# Antibody Fv design against an AraC-type DNA-binding domain-containing protein from Vibrionales

Target sequence (residues cited without a prefix): MNYAIEFHDANYPFLNVAARKKALKHSLLSVVEGLALIKLGKHEYAIEPGQHFWIPQGCLSALTFLPNTRVTRCAFSVRLTDVFPQQAGYVEPSALLSALIEKLVTTKARSEHQLNLLAVVRHEVLTLKPALTRSALTDSINQWTPGCESRVSIELCLVLTMREARKMKLSGKKQSEIVAKLFDNNLGEYEQLCFLVFGEAL

Starting Fv (heavy chain H: and light chain L:, each numbered sequentially): VH: EVQLVESGGGLVQPGGSLRLSCAASGFTSSNRGIHWVRQAPGKGLEWVASIIPIYNFTYYADSVKGRFTISADTSKNTAYLQMNSLRAEDTAVYYCARYQEDDEDYLLVRWYWGQGTLVTVSS VL: DIQMTQSPSSLSASVGDRVTITCRASQSSSRLFAWYQQKPGKAPKLLIYSATNLQSGVPSRFSGSRSGTDFTLTISSLQPEDFATYYCQQLRYIPLTFGQGTKVEIK

Structure prediction before any mutation:
């Protein structure tokens, strides 16, 4: 039996970088702990704990979940005939929607109770009003470049630098080139950060 | 006003255990790195362990790996150093330290120290 | 690991002398670098942060500079209260590393 509405509670102990692709379902993403980044067009938006983000079906985006990040996601099949919000962006859930998301975390998957809760969630999301706003953190991340002065914290810089290292590796760059460009030839730090950030060597 | 206060030091026999605490106040974020540095009598400064609470990253000096465990409770702005299997060479004043970036220029980083807590490991 | 080679290990100088202490980082030219003064029985005191910035309340006779991986602490006119041990520290990479220290003695 295929469910038209799914609920997921995901924990990312390590950096998770998704390729840019079109969303197959509408979804409401909620960050409980940590930090998620969503790239939409030219800009990358920070989704901080307590924030909620609507991603409509067909939206071309790239998601990054930083280490130690926990999120919930409600996904809605395109087979549903409702007119869902068509823009991506931050949303302010109603008190009811917030309580439903919280309750879903402890509700047995595929139970009748979960289905009833998700049916109410389906109606609650129809009135969401997504908006793209730019916080100071979002602006700082968009200004960030590897090896340059930046307005992001030292801790965030470490992870963004490792995301860039991953990008270089996937484009065929040698380890020596990555370490020289991003880590001042400090191979030991690069190797340690691989295990901390990715849980494994690149 | 930024303040770091260490506690939990004392006299312990070799093989014993102690738990150090570092209470922080006045910092703009509880998620920045927290570091333990020690100084043996008449010696220089030696880094011991670090934690980055936001990512749950932990780092240890080779001399303490497997014996010491660093942790943090961000809700209490407190870091801990659990020291097990203590040896005479662990005798030192233990400082906690934390940095804070300038609000306008993140390259202007100030490092703040507590007053230290003495750990003595002797028979 | 970044090795911090600090020199000299000790020096003696007269009040009024210009004193220079150097620290060479094995692999880093980052501005995330500090100088500390430590007097016996006291915690280290921050003198210079971010390689060149004077900490509030520190006398202007203290200055820091860098050139590549070489970092320098200068005391332009040594005073009697400057008897202490001085340490350099790099803050860019974990493990955080310190120089071995320079003991400054007043003649």
């Amino acid at each position: 039996m295929n469910y038209a509405i799914e609920f997921h509670d995901a924990n990312y102990p390590f950096l998770n970088v998704a390729a840019r692709k079109k969303a197959l379902k509408h979804s409401l993403l909620s960050v409980v702990e940590g930090l998620a980044l969503i790239k939409l067009g030219k800009h990358e938006y920070a989704i901080e704990p307590g924030q909620h983000f609507w991603i409509p079906q067909g939206c071309l985006s790239a998601l990054t979940f930083l280490p130690n990040t926990r999120v919930t996601r409600c996904a809605f099949s395109v087979r549903l005939t409702d007119v869902f919000p068509q823009q991506a962006g931050y949303v302010e859930p109603s008190a009811l929607l917030s309580a439903l998301i919280e309750k879903l975390v402890t509700t047995k998957a595929r139970s009748e109770h979960q289905l009833n809760l998700l049916a109410v969630v389906r109606h609650e999301v129809l009135t969401l009003k997504p908006a793209l706003t730019r916080s100071a953190l979002t602006d700082s991340i968009n200004q960030w470049t590897p090896g340059c002065e930046s307005r992001v914290s030292i801790e965030l810089c470490l992870v963004l630098t490792m995301r860039e290292a991953r990008k270089m590796k996937l484009s065929g760059k040698k380890q020596s080139e990555i370490v020289a460009k991003l880590f001042d030839n400090n191979l030991g730090e690069y190797e340690q950060l691989c295990f901390l950030v990715f849980g494994e060597a690149l | 006003e930024v303040q770091l206060v260490e506690s939990g030091g004392g006299l312990v026999q070799p093989g014993g255990s102690l738990r150090l605490s570092c209470a922080a106040s006045g910092f703009t974020s509880s998620n920045r790195g927290i570091h333990w540095v020690r100084q043996a009598p008449g010696k220089g400064l030696e880094w011991v362990a670090s934690i980055i609470p936001i990512y749950n990253f932990t780092y240890y000096a080779d001399s303490v790996k497997g014996r010491f465990t660093i942790s943090a409770d961000t809700s209490k702005n407190t870091a801990y150093l659990q020291m097990n299997s203590l040896r005479a060479e662990d005798t030192a004043v233990y400082y906690c330290a934390r940095y804070q970036e300038d609000d306008e220029d993140y390259l202007l980083v100030r490092w703040y120290w507590g007053q230290g807590t003495l750990v003595t490991v002797s028979s | 690991d970044i090795q911090m080679t600090q020199s000299p290990s000790s020096l003696s100088a007269s009040v009024g002398d210009r004193v220079t202490i150097t620290c060479r980082a094995s692999q880093s030219s980052s501005r995330l670098f500090a100088w500390y003064q430590q007097k016996p029985g006291k915690a280290p005191k921050l003198l210079i942060y971010s390689a060149t910035n004077l900490q509030s309340g520190v006398p202007s006779r203290f200055s820091g500079s860098r050139s590549g991986t070489d970092f320098t602490l200068t005391i332009s006119s040594l005073q009697p209260e400057d008897f202490a041990t001085y340490y350099c520290q790099q803050l860019r990479y974990i493990p955080l590393t310190f120089g071995q220290g320079t003991k400054v003695e007043i003649k």

All structures and binding outcomes here were computed, and none was measured in an assay.

## The heavy-chain loops

The first step combined H:Tyr55Ser and H:Phe57Trp in CDR-H2. H:Tyr55 had packed against Leu66, Pro67, Glu155 and Val159 and hydrogen-bonded to the Glu155 backbone, while H:Phe57 lay on Pro67, Leu196 and Val197. Carrying both substitutions, the binder was predicted to interact far more weakly than the starting design, which remained the incumbent. No reliable pose emerged. Serine may have left a cavity, or tryptophan may have crowded its site.

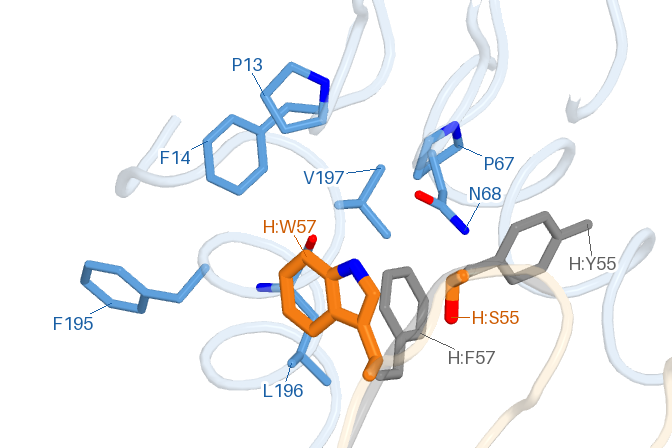
H:Tyr55Ser and H:Phe57Trp near Pro67, Leu196 and Val197, overlaid on the earlier pose, with old side chains gray, new ones orange and target residues blue. These views use one predicted model apiece and draw its polar contacts as dashes; only those that persist from model to model count as bonds in the text.

H:Gly33Lys added a side chain to a CDR-H1 residue whose backbone hydrogen-bonded to Glu155. The predicted binding verdict was favorable, and this variant became the incumbent. The backbone bond persisted and L:Arg92 gained a salt bridge with Glu149. The lysine side chain showed no contact of its own, so any benefit was probably indirect.

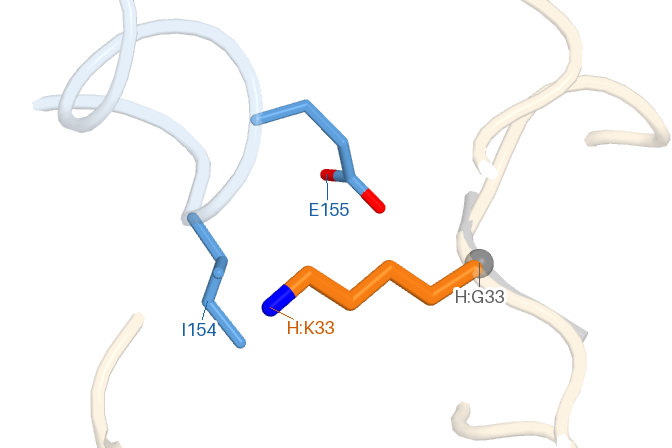
H:Gly33Lys beside Ile154 and Glu155.

In CDR-H3, H:Tyr106Pro came with H:Leu107Arg. The tyrosine had covered Ser150 through Ser153 and shared a backbone hydrogen bond with Ser150, which the leucine also touched. The computed binding outlook was positive, and both were carried forward. H:Pro106 packed on Arg151, and H:Arg107 lay along Glu149, Ser150 and Arg151, despite the like charge of the last. The salt bridges from H:Arg32 to Glu155 and L:Arg92 to Glu149 disappeared. These contacts did not explain the gain, though proline may have stiffened the loop.

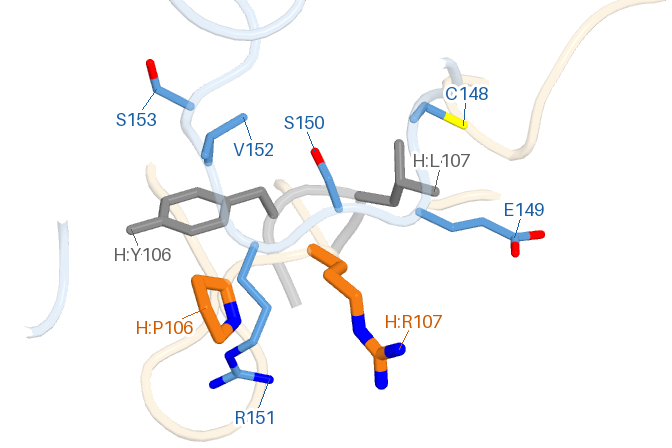
H:Tyr106Pro and H:Leu107Arg along Cys148 to Ser153.

Next came H:Ile54Glu and L:Arg31Lys. The CDR-H2 isoleucine had packed on Glu155 and bonded through its backbone to Asn68; the CDR-L1 arginine had no persistent contact. Predicted binding was far worse than the incumbent's, and the model found no convincing pose. Repulsion between the new carboxylate and Glu155 was a plausible cause, although the lysine was not tested separately.

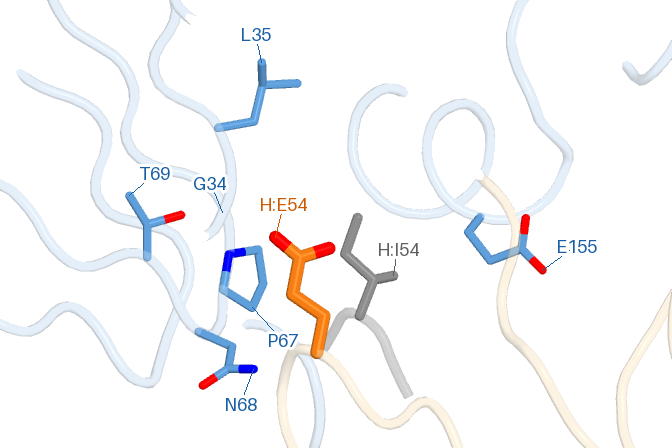
H:Ile54Glu near Pro67, Asn68 and Glu155, overlaid on the earlier pose.

## CDR-L3 and the heavy-chain contacts around Glu155

H:Lys33Gly, a reversion at the residue bonded to Glu155, was paired with L:Pro95Leu, where the CDR-L3 proline had made no lasting contact. Given these substitutions, modelled binding rose, and the variant became the incumbent. H:Gly33 kept the backbone bond and H:Arg32 regained its salt bridge with Glu155, although L:Tyr93 lost hydrogen bonds to Phe183 and Asp184. L:Leu95 packed on Glu189 and hydrogen-bonded to it through the backbone. Proline lacks the amide hydrogen for such a bond, which offered a likely explanation, though the reversion may also have contributed.

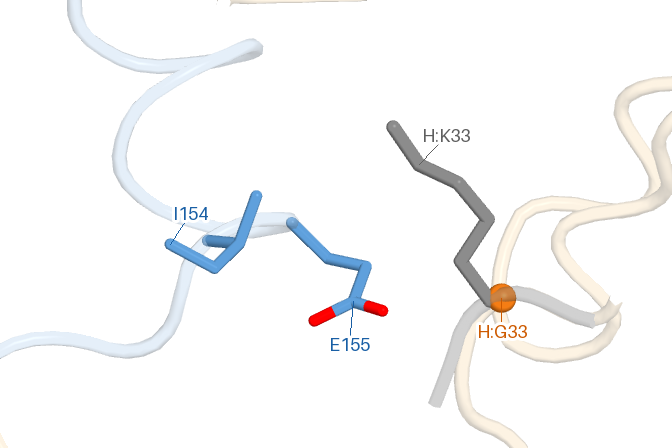
H:Lys33Gly beside Ile154 and Glu155.

H:Tyr99Leu and L:Tyr93Phe each removed a hydroxyl. H:Tyr99 in CDR-H3 had packed on Ile154 and Glu155 and hydrogen-bonded to the latter. L:Tyr93 had sat among Leu158, Thr161, Phe183, Glu189 and Leu193, bonding to the Leu182 backbone. The model suggested that affinity stayed about where it was, so neither was kept. H:Leu99 touched only Ile154, while L:Phe93 preserved the ring's packing and made a backbone bond to Glu189. Both hydroxyls seemed dispensable, perhaps helped by a new salt bridge from L:Arg92 to Glu189.

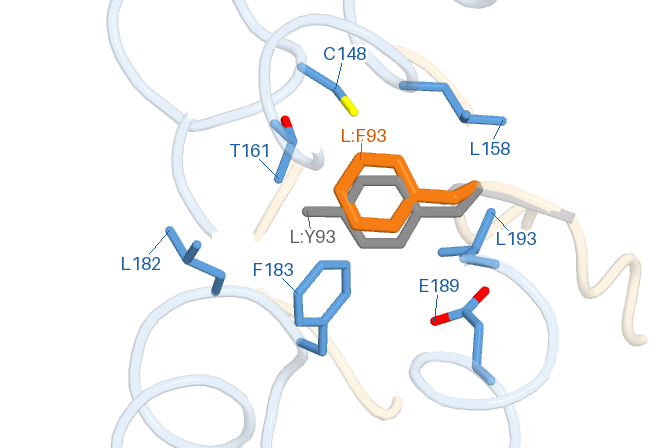
L:Tyr93Phe among Leu158, Thr161, Leu182, Phe183, Glu189 and Leu193.

H:Tyr55Arg replaced the ring lying on Leu66, Pro67, Glu155 and Val159, and L:Leu95Tyr replaced the leucine on Glu189. Carrying these, the binder formed a far weaker predicted interaction than the incumbent. H:Arg55 moved to Pro13 and Phe14, and neighboring CDR-H2 contacts with Glu155 and Asn68 vanished. L:Tyr95 still packed on Glu189 and also bonded to Gln192. The displacement suggested that a flexible, charged side chain could not stand in for the ring on this largely nonpolar patch.

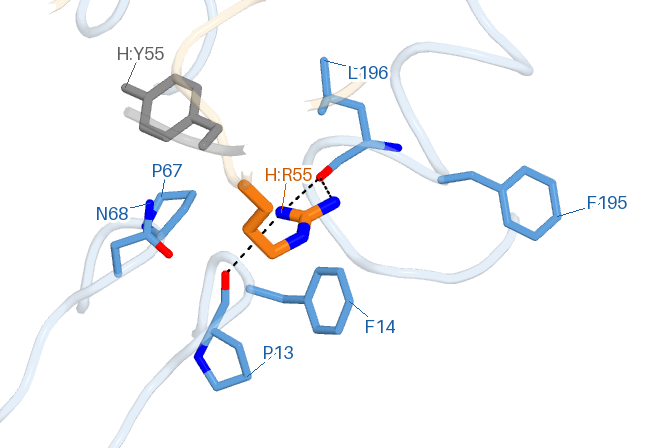
H:Tyr55Arg near Pro13, Phe14 and Pro67, with the old binder overlaid on the new pose.

H:Glu101Arg reversed the charge of a CDR-H3 residue that had bonded to the Ile154 backbone while lying close to the like-charged Glu155. The computed verdict on binding was neutral, and the incumbent stood. The arginine bonded to the Arg151 backbone and packed on Ser153, but H:Asp105 lost its salt bridge with Arg151. That loss may have offset any relief of repulsion.

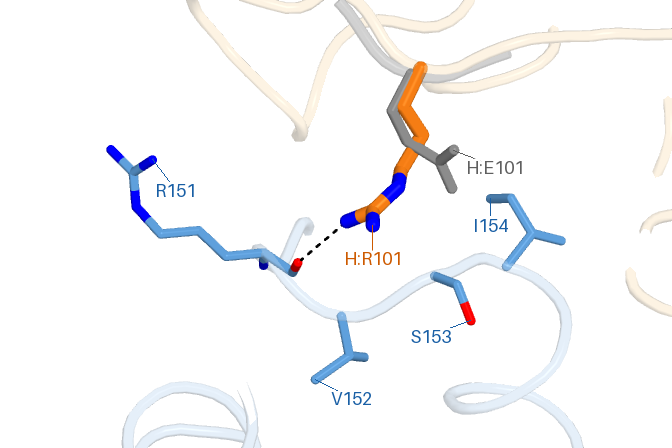
H:Glu101Arg beside Arg151 to Ile154.

L:Arg31Tyr accompanied L:Tyr93Val. In this incumbent, the arginine bonded to the backbones of Ser150 and Val152 and packed on Ile154, while the tyrosine filled the site between Leu158 and Phe183. The predicted binding outlook was negative, and the pair was dropped. L:Tyr31 touched only Cys148, and L:Val93 kept Leu158, Glu189 and Leu193 but no longer reached Thr161 or Phe183. Lost hydrogen bonds, an underfilled site or both could have been responsible.

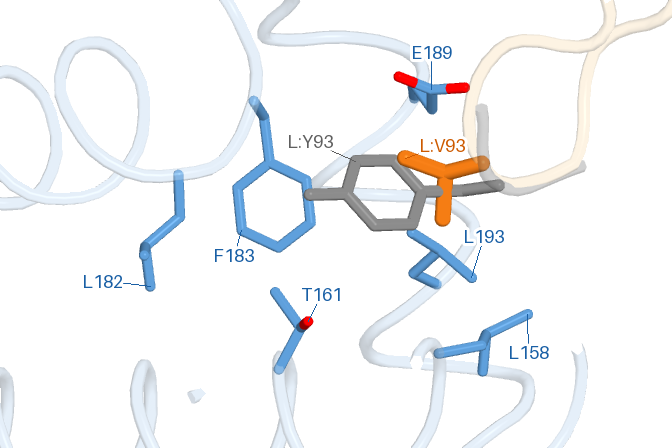
L:Tyr93Val among Leu158, Thr161, Phe183, Glu189 and Leu193.

H:Tyr59Gly removed the CDR-H2 ring that rested on Leu196. Modelled binding was worse than the incumbent's. Glycine only grazed Gln192, and distant polar contacts to Ser150, Arg151 and Glu189 were lost, although L:Arg92 gained a bridge to Glu189. This lone substitution showed that the tyrosine mattered in the model, probably by covering Leu196 and steadying the pose.

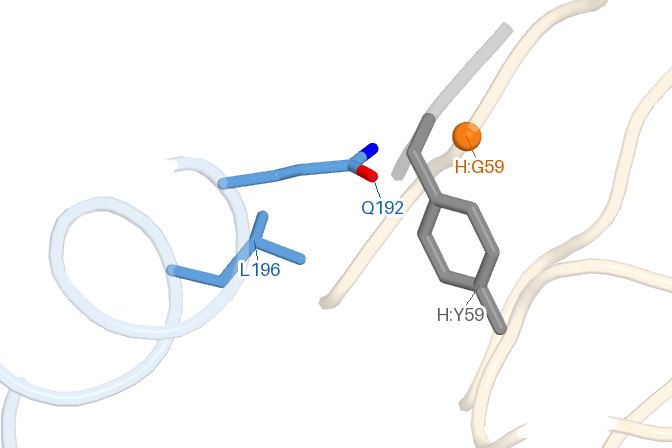
H:Tyr59Gly near Gln192 and Leu196.

H:Ile54Leu and H:Pro106Val altered the residues packed on Glu155 and Arg151, respectively. Predicted binding stayed level, and neither was adopted. H:Leu54 kept the backbone bond to Asn68 but lost the Glu155 packing, and H:Val106 still touched Arg151. Both sites appeared to tolerate a similar aliphatic residue, which argued against a strict need for proline.

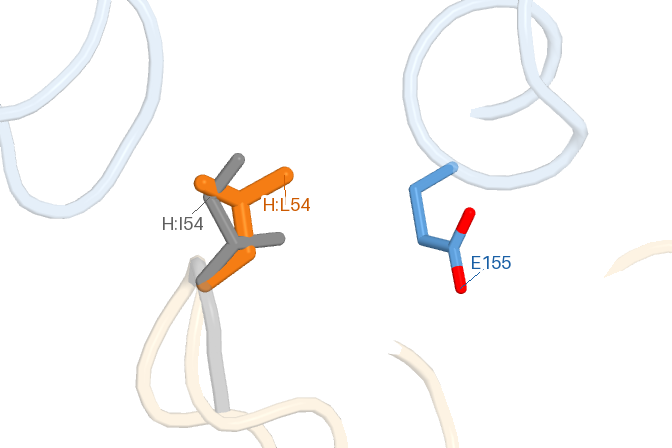
H:Ile54Leu beside Glu155.

## CDR-L1, CDR-L3 and the neighboring heavy-chain contacts

L:Gln27Arg was combined with L:Leu95Tyr. The CDR-L1 glutamine had packed on Asp184, and both old residues had hydrogen-bonded to Glu189. The model put affinity about where it had been, leaving the incumbent in place. L:Arg27 merely brushed Ala180, Lys181 and Asp184, while L:Tyr95 packed on and bonded to Glu189. Tolerance of this tyrosine pointed to H:Tyr55Arg as the likelier cause of the earlier large drop.

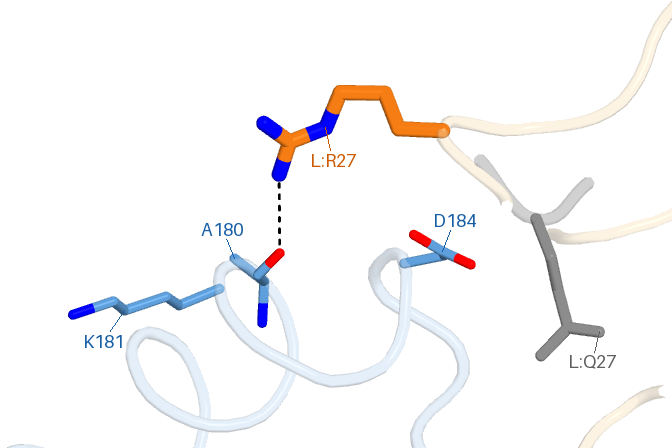
L:Gln27Arg near Ala180, Lys181 and Asp184, with the old binder overlaid on the new pose.

L:Ser28Asp and L:Arg92Glu changed partners of Asp184, which had hydrogen-bonded to the serine and formed a salt bridge with the arginine. With both, the binder's predicted interaction roughly matched the incumbent's, and they were not retained. L:Asp28 made only slight contact with Asp184, as did L:Glu92 with Glu189. The original polar bonds apparently contributed little, perhaps because water competed for them.

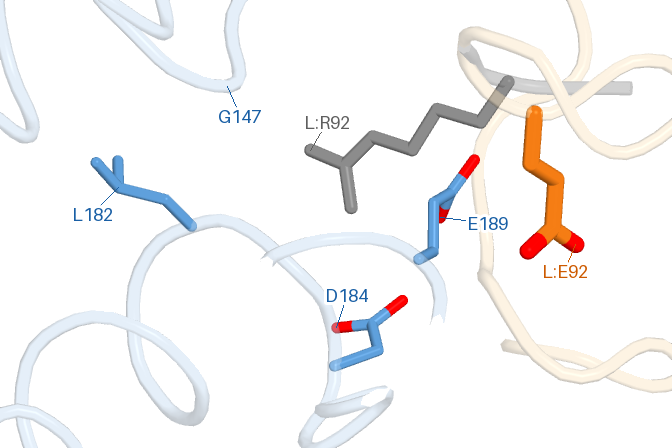
L:Arg92Glu near Asp184 and Glu189.

H:Arg32Glu and H:Ile54His changed residues packed on Glu155, the CDR-H1 arginine also forming a salt bridge with it. The predicted verdict was strongly unfavorable. H:Glu32 scarcely reached Glu155, H:His54 kept only the backbone bond to Asn68, and H:Tyr55 and H:Tyr99 each lost an interaction with Glu155. Other variants had lost the salt bridge without such a penalty, so active repulsion, a poorly fitting histidine or both seemed more likely causes.

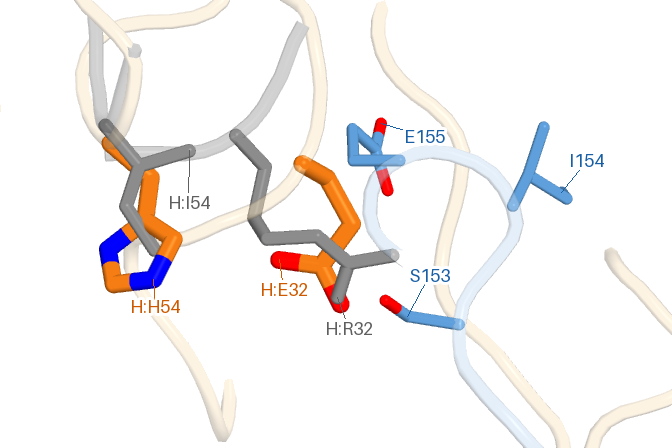
H:Arg32Glu and H:Ile54His near Ser153, Ile154 and Glu155.

L:Gln27Tyr replaced the glutamine contacting Asp184 and Glu189, and L:Ser30Asn replaced a serine at the fringe of Glu149. The computed binding outlook was neutral, so the incumbent remained. L:Tyr27 spread over Phe183, Asp184, Asn186 and Glu189 and kept a hydrogen bond to Glu189. L:Asn30 stayed marginal, and L:Arg92 lost its bridge to Asp184. Extra coverage of this polar edge seemed to offer little.

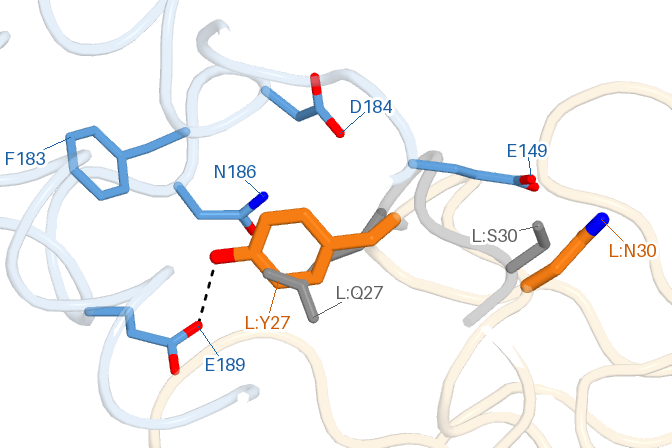
L:Gln27Tyr and L:Ser30Asn near Glu149, Phe183, Asp184, Asn186 and Glu189.

H:Tyr99Asn and L:Leu32Tyr changed residues packed on Ile154; the heavy-chain tyrosine had also bonded to Glu155. Predicted binding was on par with the incumbent's, and neither was kept. H:Asn99 made no sustained contact, but L:Tyr32 packed on Ile154 and bonded to its backbone, and L:Leu91 joined the packing. The light chain may have compensated for the missing ring.

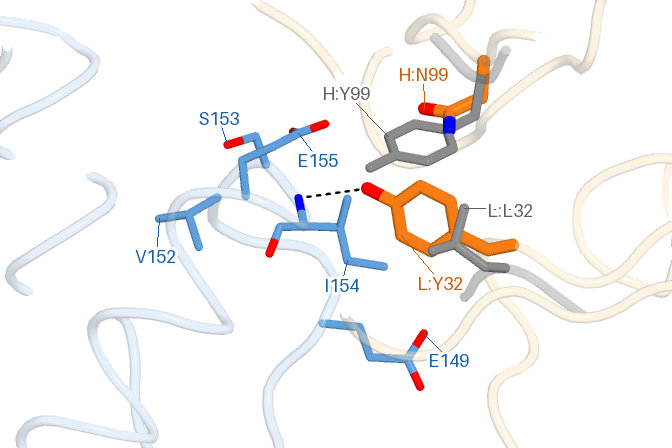
H:Tyr99Asn and L:Leu32Tyr around Val152 to Glu155.

H:Phe57Ile replaced the ring on Pro67, Leu196 and Val197, while H:Glu101Leu removed the side chain bonded to the Ile154 backbone. Given this pair, modelled binding dropped. H:Ile57 kept Leu196 and Val197 but missed Pro67, and H:Leu101 packed on Ser153 without a hydrogen bond. H:Arg32 also lost its salt bridge and H:Tyr59 left Leu196. Thinner hydrophobic packing or the missing polar bond could have explained the decline.

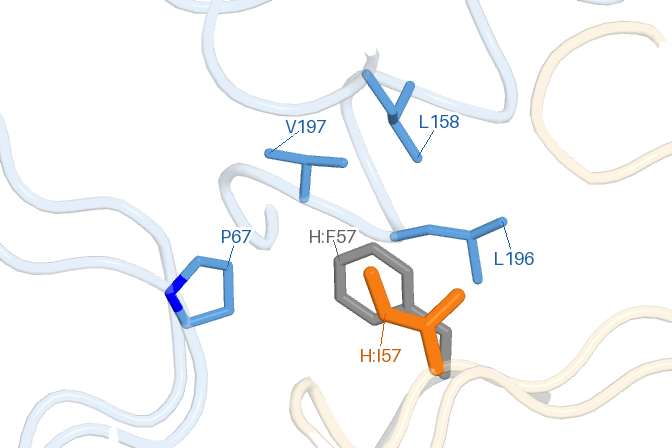
H:Phe57Ile near Pro67, Leu158, Leu196 and Val197.

## The interface as a whole

The best design was the incumbent from the fifth step, carrying H:Tyr106Pro, H:Leu107Arg and L:Pro95Leu, with H:Gly33 restored. Its predicted binding was far better than the starting design's, and its interface was modelled with confidence.

Its sequence: VH: EVQLVESGGGLVQPGGSLRLSCAASGFTSSNRGIHWVRQAPGKGLEWVASIIPIYNFTYYADSVKGRFTISADTSKNTAYLQMNSLRAEDTAVYYCARYQEDDEDPRLVRWYWGQGTLVTVSS VL: DIQMTQSPSSLSASVGDRVTITCRASQSSSRLFAWYQQKPGKAPKLLIYSATNLQSGVPSRFSGSRSGTDFTLTISSLQPEDFATYYCQQLRYILLTFGQGTKVEIK

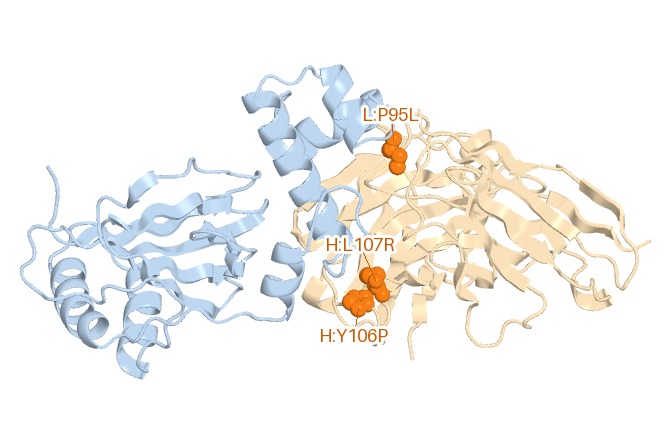
The whole final complex, with the target pale blue, the binder pale orange and side chains that differ from the start as orange spheres.

The predictions favored aromatic residues at H:55, H:57 and H:59, covering the surface formed by Leu66, Pro67, Val159, Leu196 and Val197. Every variant that changed one of them fared worse, though only H:Tyr59 was tested alone. Around Glu155, they favored arginine at H:32 and an aliphatic residue at H:54, while H:99 was more forgiving. Against the Ser150–Ile154 stretch, they supported proline or valine at H:106 alongside H:Arg107, and hydrogen-bonding side chains at H:101 and L:31.

In CDR-L3, the predictions favored a ring at L:93, with or without a hydroxyl, and leucine or tyrosine at L:95 against Glu189. The polar contacts around Asp184 could be exchanged with little predicted effect. The changes to avoid, inferred mostly from paired substitutions, were new acidic residues beside Glu155, a smaller side chain at L:93, and loss of the CDR-H2 rings.